Designing a Nanobody Against a Staphylococcaceae Pyridoxal Phosphate-Dependent Enzyme

The surface this nanobody covers is made mostly of strands and loops, where acidic side chains lie among aromatic and aliphatic ones. It belongs to a pyridoxal phosphate-dependent enzyme from Staphylococcaceae. All structures and binding outcomes here are a model's predictions, and none comes from an experiment.

The target sequence is: MNRYITRGIANNLPNILQHQLWQLVSEREQEQTKDNTLVDYFHIFQFNTHRNQLYIKHKQERPAYVKTQKANINQPININKVYIIREDDVDLSYYIMLLPNEY

The starting nanobody is: QVQLQESGGGLVQAGGSLRLSCAASGTSRSLSRMGWYRQAPGKEREFVAAISFVMIANYADSVKGRFTISRDNAKNTVYLQMNSLKPEDTAVYYCAVRELGSRSPNPFDYWGQGTQVTVSS

In silico complex, binder last:
């Protein structure tokens, strides 16, 4: 399945974080598929710093899901939220990573 | 409520060209897919072309090579350039769009009122 990023992501989110977010989506969707439950295609990632460590909060809303883990980098970033959305069409399925102002 | 305004339809001789436009308003949301369908008298509505937010276009076999779909994301507008028109292309052409992140099972969320294209022999 093809993965796309917007110009806002390409210009502002470090590649290490981009790869980590893609891994989190893959892991979550494997979980959802195994449970044979409703798959929420909308992934929300929030970034917070606590004790000089960057954390990623991964959220979905339908059904509710929250998981927090350490980011693979500790350097400051100027982004506090990223979306990954899966679009499923009859003949085209893809993911897009984007900033809230591009949604 | 998304509103769609089609324009550019009309009467044209076979071999001619028309350019359809459809502007979407009433949303601040990006559109994931924009497309065109058509319906001739006595026939079911059929797919013509669609273009995704990531600029991937798909076409019905009957229009490949003659029609080109494009979009302007800043204006929330989709275009259909129709070249080498045939009498068989005569139909009402409908614009359709889907909002980015829509959870609807339908391929499109909103439809326009349609614009008539008539190709004379």
């Amino acid at each position: 399945m093809n993965r796309y990023i917007t110009r806002g992501i390409a210009n502002n989110l470090p590649n290490i974080l981009q790869h980590q977010l893609w891994q989190l989506v893959s892991e979550r969707e494997q979980e959802q598929t195994k449970d044979n439950t409703l798959v929420d295609y909308f992934h929300i990632f929030q970034f917070n710093t606590h004790r000089n460590q960057l954390y990623i909060k991964h959220k979905q809303e339908r059904p509710a899901y929250v998981k927090t883990q350490k980011a693979n980098i500790n350097q400051p970033i100027n982004i506090n939220k990223v979306y990954i959305i899966r679009e499923d069409d009859v003949d085209l399925s893809y993911y897009i990573m984007l900033l809230p102002n591009e949604y | 409520q998304v509103q769609l305004q089609e324009s550019g339809g009309g009467l044209v001789q076979a071999g001619g060209s028309l350019r359809l436009s459809c502007a979407a308003s009433g949303t601040s949301r990006s559109l994931s897919r924009m497309g065109w369908y058509r319906q001739a008298p006595g026939k079911e509505r059929e797919f013509v072309a669609a273009i995704s937010f990531v600029m991937i276009a798909n076409y019905a076999d009957s229009v490949k090579g003659r029609f080109t779909i494009s979009r302007d994301n800043a204006k929330n507008t989709v275009y259909l350039q129709m070249n080498s028109l045939k009498p068989e292309d005569t139909a009402v052409y409908y614009c359709a769009v889907r909002e980015l992140g829509s959870r609807s099972p339908n391929p499109f969320d909103y439809w326009g009122q349609g614009t008539q294209v008539t190709v004379s022999s």

Residues are numbered sequentially along each chain, without an antibody numbering scheme. Each mutant is built on the best design so far and compared with it.

1. What happens with I56V in CDR2 and L100G and R103K in CDR3? The mutant is far less likely to bind, by the model. Originally, the binder's I56 rests on target L92, its L100 lies against target I85, E87 and Y103, and its R103 forms a salt bridge with target D40. The mutant cannot be placed reliably. Loss of nonpolar bulk is a plausible cause, though no single mutation can be blamed.

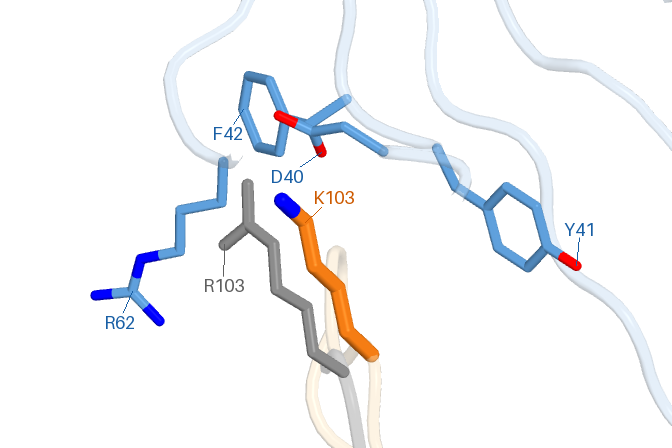
R103K is laid onto the earlier pose, with the old side chain gray, the new one orange and target residues, including D40, F42 and R62, blue. Only one of the repeated predictions is pictured each time, with dashes for its possible hydrogen bonds; the text counts only contacts that most of the models share.

2. How do S28D and S32T in CDR1 fare alongside N58Q in CDR2? They are predicted to be very damaging. The binder's S32 hydrogen-bonds to target E87 in the starting design, while S28 and N58 only graze target Y103 and D91, respectively. Each change looks modest, but the model finds no dependable arrangement for the mutant, so the cause stays open.

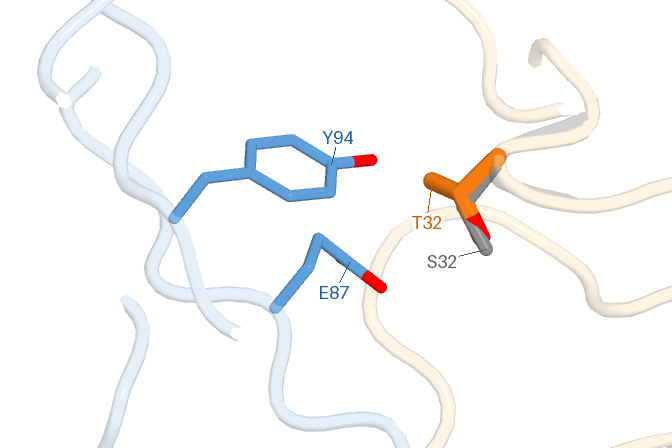
S32T is overlaid on the earlier pose beside target E87 and Y94.

3. What about S30R and S32G in CDR1, with V54I in CDR2? These are predicted to be tolerated, with no real gain, and the starting design stays. The pose shifts, and binder position 30 trades its hydrogen bond to the backbone of target E102 for bonds with Y103. G32 loses the bond to target E87, and I54 keeps valine's partners, target Y4 and Y94. The binder's R29 leaves target Y103 for salt bridges with D40 and E61, which may offset the losses.

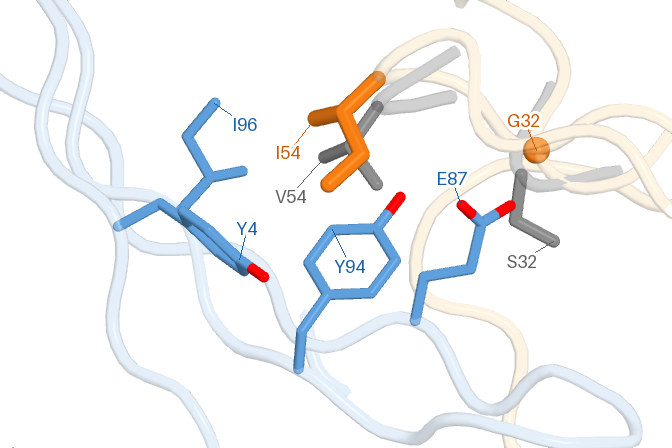
V54I and S32G appear near target Y4, E87 and Y94, with the old binder laid onto the new pose.

4. What does G101Q in CDR3 do alone? It is computed to be highly favorable, and this mutant becomes the best design so far. Glycine offers only a backbone hydrogen bond to target E87. Glutamine keeps it, lies against target I85 and Y103, and adds hydrogen bonds to E87 and the backbone of R86. Filling this space with an amide-tipped side chain appears to outweigh losses elsewhere, including the salt bridge from binder R98 to target E87.

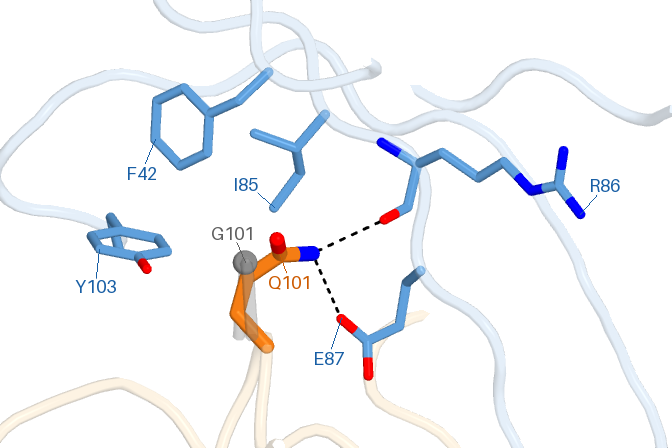
G101Q is shown among target I85, R86, E87 and Y103.

5. Suppose Q101N shortens that side chain, with V54I and N58I in CDR2? The mutant is inferior by the score and is set aside. The binder's N101 touches target F42, I85 and Y103 and hydrogen-bonds to Y103, but lacks glutamine's side-chain bonds to R86 and E87. I54 still meets target Y4 and Y94, and position 58 still only brushes target D91. These contacts do not single out a culprit.

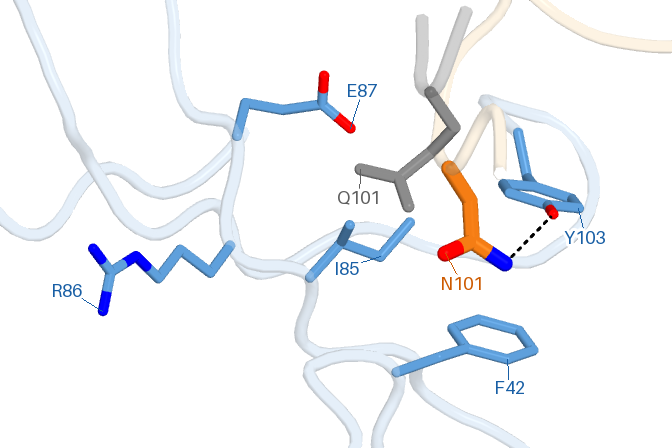
Q101N is shown with target F42, I85, E87 and Y103.

6. Where do S30T and S32K in CDR1, with I56V in CDR2, lead? The model makes this mutant much less likely to bind. K32 gains a salt bridge with target E87 and T30 still bonds to the backbone of target E102, but the pose shifts. V56 nearly loses target L92 and no longer reaches Y4, and the binder's Q101 comes away from target I85. A new charge pair seems unable to repay the lost packing.

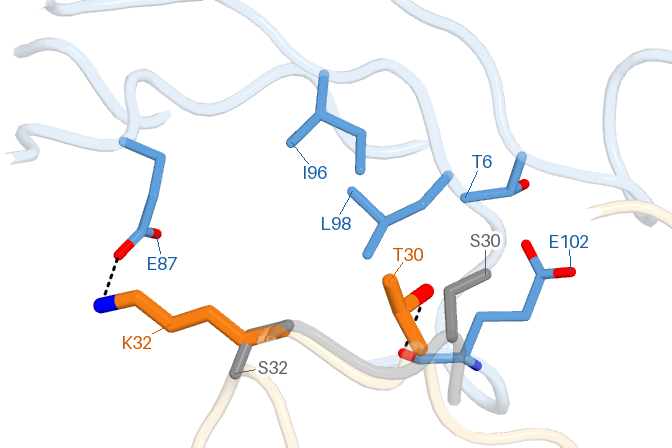
S30T and S32K appear near target E87 and E102, with the old binder laid onto the new pose.

7. What if V54I and Q101N come with R33G in CDR1? This set is predicted to be advantageous, and all three mutations are carried forward. Glycine gives up arginine's salt bridge with target D89, while the binder's framework F47 and CDR2 A50 gain contact with target V90. I54 stays on target Y4 and Y94, and N101 meets target F42 and bonds to Y103. Removing arginine may let the target loop settle closer. However, mutant 5 differs from this one at both 33 and 58, so R33G cannot take sole credit.

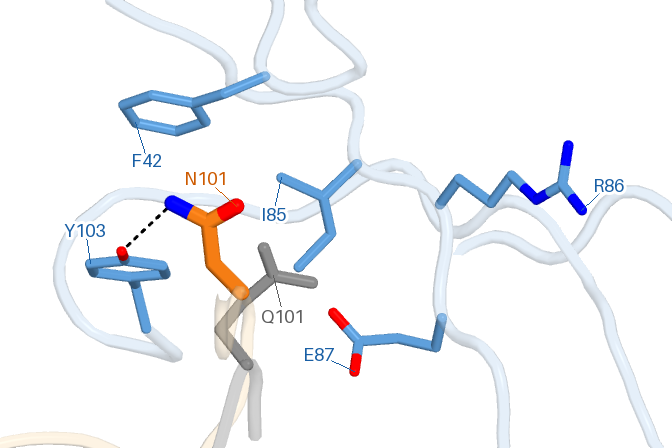
Q101N is drawn beside target F42, E87 and Y103.

8. How does the design respond to S30D in CDR1? The mutation is predicted to be severely harmful. The binder's serine hydrogen-bonds to the backbone of target E102, whereas the mutant has no trustworthy pose. A charged aspartate side chain cannot donate a hydrogen bond as a hydroxyl can, and it would sit near a glutamate, so both lost bonding and repulsion are reasonable suspects.

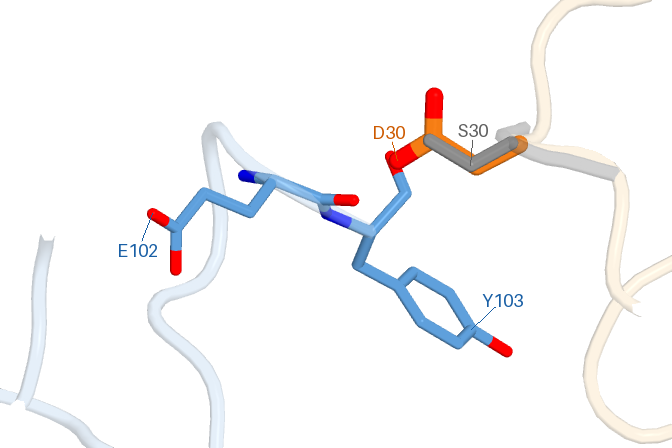
S30D is laid onto the earlier pose next to target E102 and Y103.

9. And S52F, in CDR2? It is computed to be strongly unfavorable. Serine sits against target Y94, while phenylalanine leaves that ring for target D89, V90 and L92. Some contacts appear elsewhere, but the binder's A50 loses target V90. The likely reading is that a large ring fits poorly here, however many neighbors it touches.

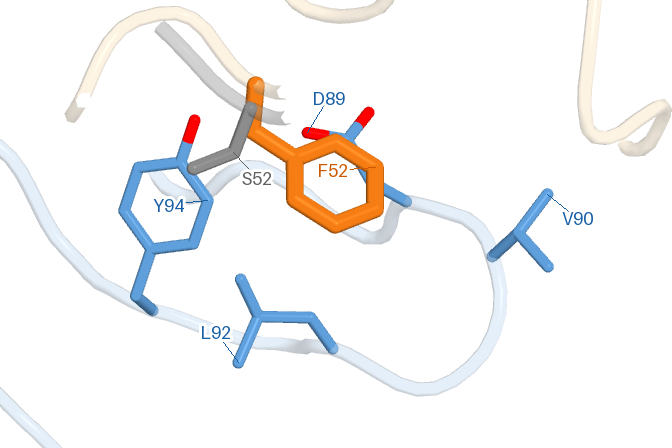
S52F is shown with target D89, V90, L92 and Y94.

10. What follows from R29S in CDR1 with N101G and R103Q in CDR3? By the score, the mutant is far inferior. S29 still touches target Y103 but loses the hydrogen bond. G101 keeps only its backbone bond to target E87, giving up target F42 and Y103. Q103 bonds to target D40 and removes a positive charge near target R62, yet that relief apparently cannot make up for the looser hold on the target's terminal tyrosine.

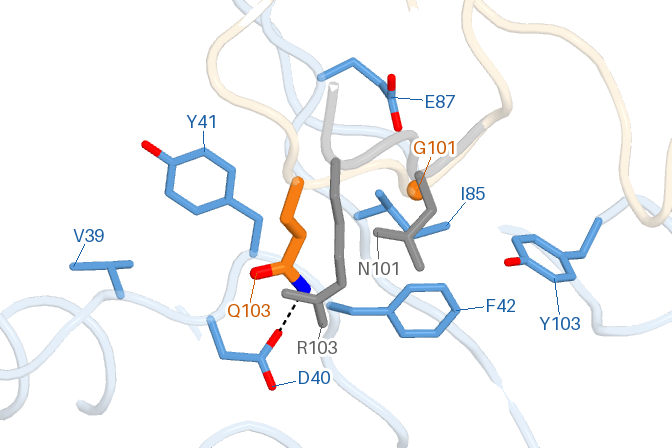
N101G and R103Q are shown near target D40, F42, E87 and Y103.

11. How about S30T and S32A in CDR1, plus P107S in CDR3? Together they are predicted to be very damaging. T30 loses the bond to the backbone of target E102, A32 cannot keep serine's bonds to target E87 and D89, and S107 loses a faint contact with target V90. The binder's R98 gains salt bridges with E87 and D89, but its R29 no longer lies against target Y103. A disturbed CDR1 may be the main cost.

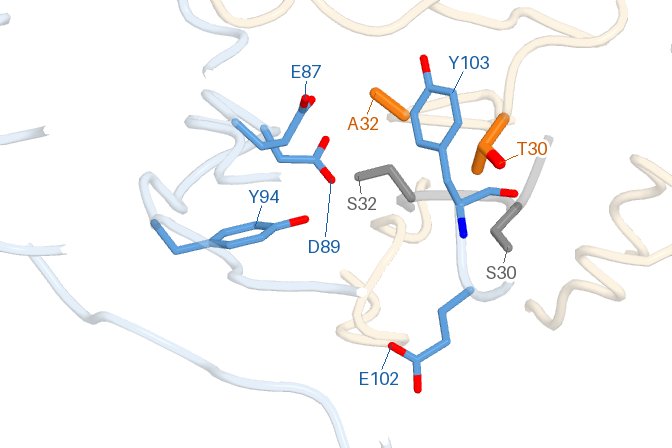
S32A and S30T are drawn with target E87, D89, E102 and Y103.

12. What comes of larger side chains, with G33T in CDR1 and A50Y and N58R in CDR2? The combination is computed to be unfavorable. T33 hydrogen-bonds to target D89, Y50 spreads across target D89 to D91 and bonds to D91, and R58 swaps a bond to the backbone of target V90 for a salt bridge with D91. The binder's F47 loses V90. The contacts alone do not explain the result, though taking acidic groups out of water can cost more than new bonds return.

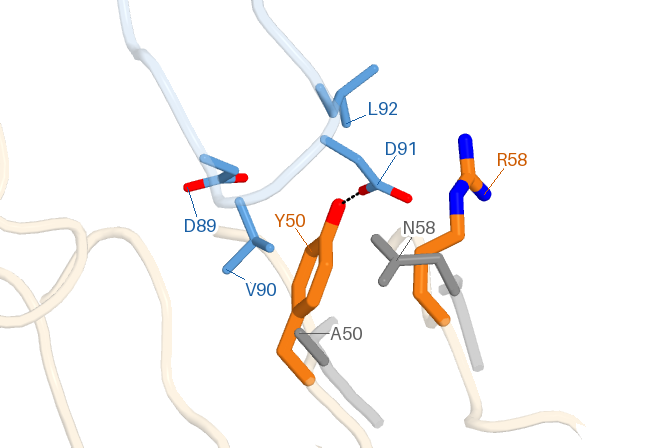
A50Y and N58R are shown beside target D89, V90 and D91.

13. How does S52L in CDR2 turn out? Binding becomes far less likely, by the model. Leucine keeps target Y94 and adds D89, but the binder's F47 and A50 both lose target V90, and its S32 loses the bond to D89. As with phenylalanine, bulk at 52 seems to disrupt the neighboring fit around V90.

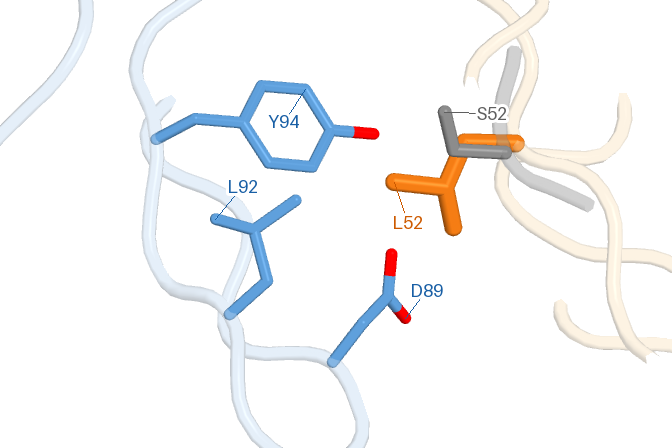
S52L is shown with target D89, L92 and Y94.

14. What is the effect of S32G, S52A and P107L, one in each CDR? They are predicted to be helpful, and the mutant becomes the best design so far. G32 surrenders hydrogen bonds to target E87 and D89, A52 keeps serine's contact with target Y94, and L107 rests against target D89 where proline only skimmed V90. A methyl group may suit the tyrosine ring, and leucine may fill spare room, but their contributions are not separated.

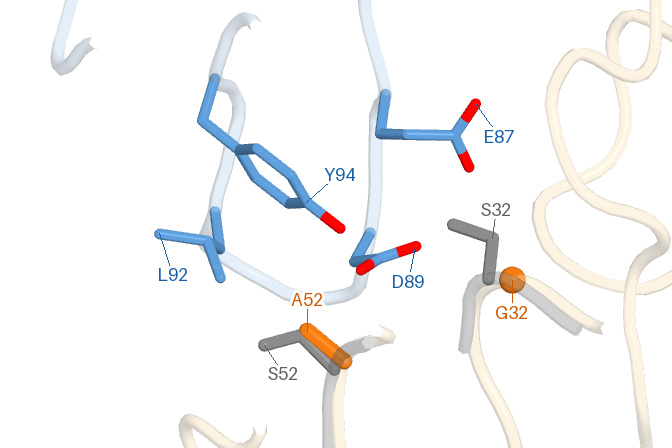
S52A and S32G are drawn near target E87, D89 and Y94.

15. Suppose CDR2 takes A50G, A52F and I54F at once? The outcome is computed to be highly unfavorable. Beforehand, the binder's A50 touches target V90, A52 touches target Y94, and I54 lies against target Y4 and Y94. Afterward, the model cannot settle on a placement. Crowding at 52 would agree with mutants 9 and 13, although the other mutations may contribute.

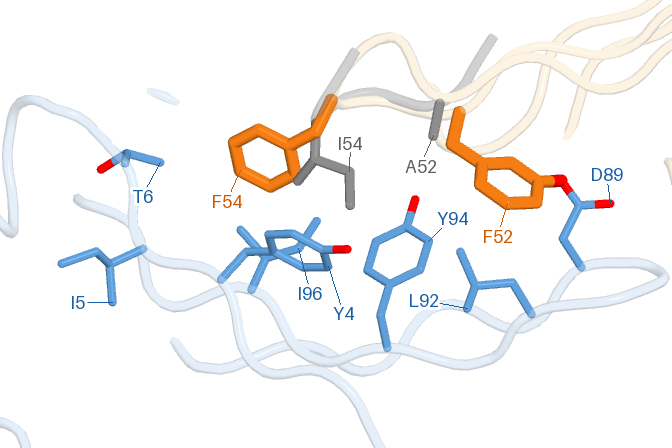
I54F and A52F are laid onto the earlier pose near target Y4, L92 and Y94.

16. What do R98L, N101D and F108I do to CDR3? They leave the design much inferior by the score. D101 retains the backbone bond to target E87 but loses asparagine's contacts with target F42, I85 and Y103. I108 loses phenylalanine's contact with target V90, while position 98 stays marginal. A negative charge near E87 and thinner cover over V90 are both plausible costs.

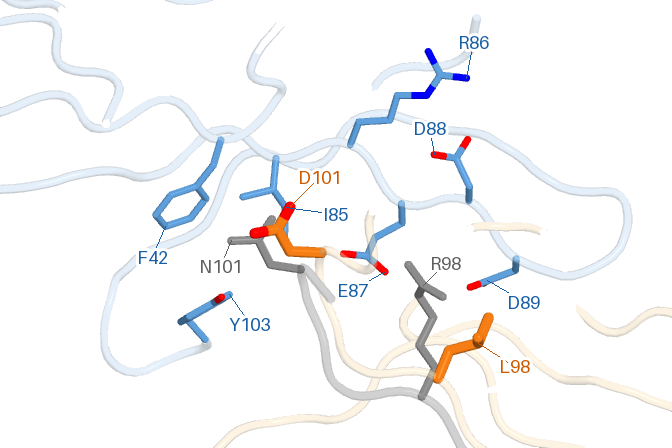
N101D and R98L are shown with target F42, I85, E87, D88 and Y103.

17. What about N101S alone? It is predicted to be harmful, so asparagine stays. Serine preserves the backbone bond to target E87 and still touches target Y103, but loses the hydrogen bond to that tyrosine and the contacts with F42 and I85. It is probably too short to span this patch.

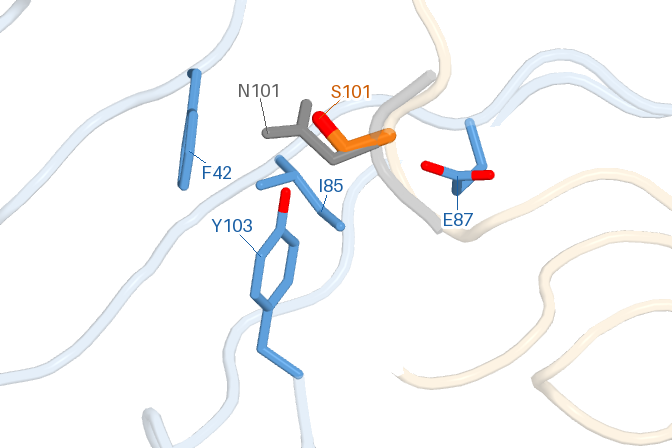
N101S is drawn among target F42, I85, E87 and Y103.

18. And how does R98N in CDR3 fare? It is predicted to be harmless but no improvement, and it is not kept. Arginine only grazes target D88, and asparagine makes no lasting contact, which suggests that this side chain contributes little in the present design.

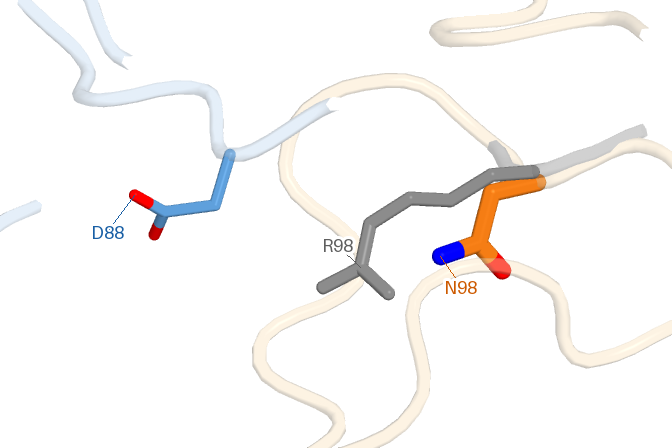
R98N is shown beside target D88.

The best design overall is mutant 14, which carries S32G, R33G, S52A, V54I, G101N and P107L relative to the start. By the model, it is far more likely to bind than the starting nanobody, and its interface is predicted with confidence.

Its sequence is: QVQLQESGGGLVQAGGSLRLSCAASGTSRSLGGMGWYRQAPGKEREFVAAIAFIMIANYADSVKGRFTISRDNAKNTVYLQMNSLKPEDTAVYYCAVRELNSRSPNLFDYWGQGTQVTVSS

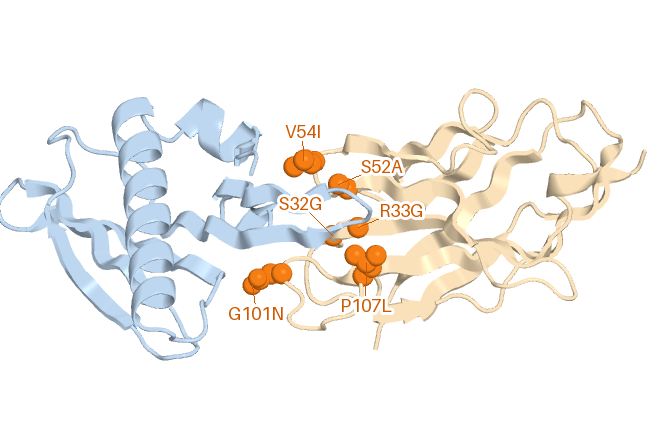
The whole final complex is shown with the target pale blue, the binder pale orange and the side chains that differ from the start as orange spheres.

What, then, does this target want from a binder? The predictions favor an amide side chain at binder position 101, reaching target I85 and Y103 while the backbone bonds to E87. Glutamine there is a large gain over glycine, and asparagine outperforms serine. The binder's L100 shares that patch, its R103 pairs with target D40, and its R29 and S30 hold the end of the target chain through hydrogen bonds.

Elsewhere the predictions favor nonpolar contact. Binder F53 meets target I96, and I54 and I56 cover target Y4, L92 and Y94 between them. Binder F47, A50 and F108 surround target V90, with N58 bonding to its backbone and L107 against the neighboring D89. Position 52 does best with a small residue, serine or alanine, beside target Y94. Glycine is accommodated at 32 and 33, though that evidence, like much of the evidence on packing, comes from combined mutations.

The predictions argue against bulk at binder position 52, aspartate at 30, and cutting 101 back to serine or glycine. They also caution against chasing salt bridges on this acidic surface, since several mutants gain them and are still computed to be less likely to bind.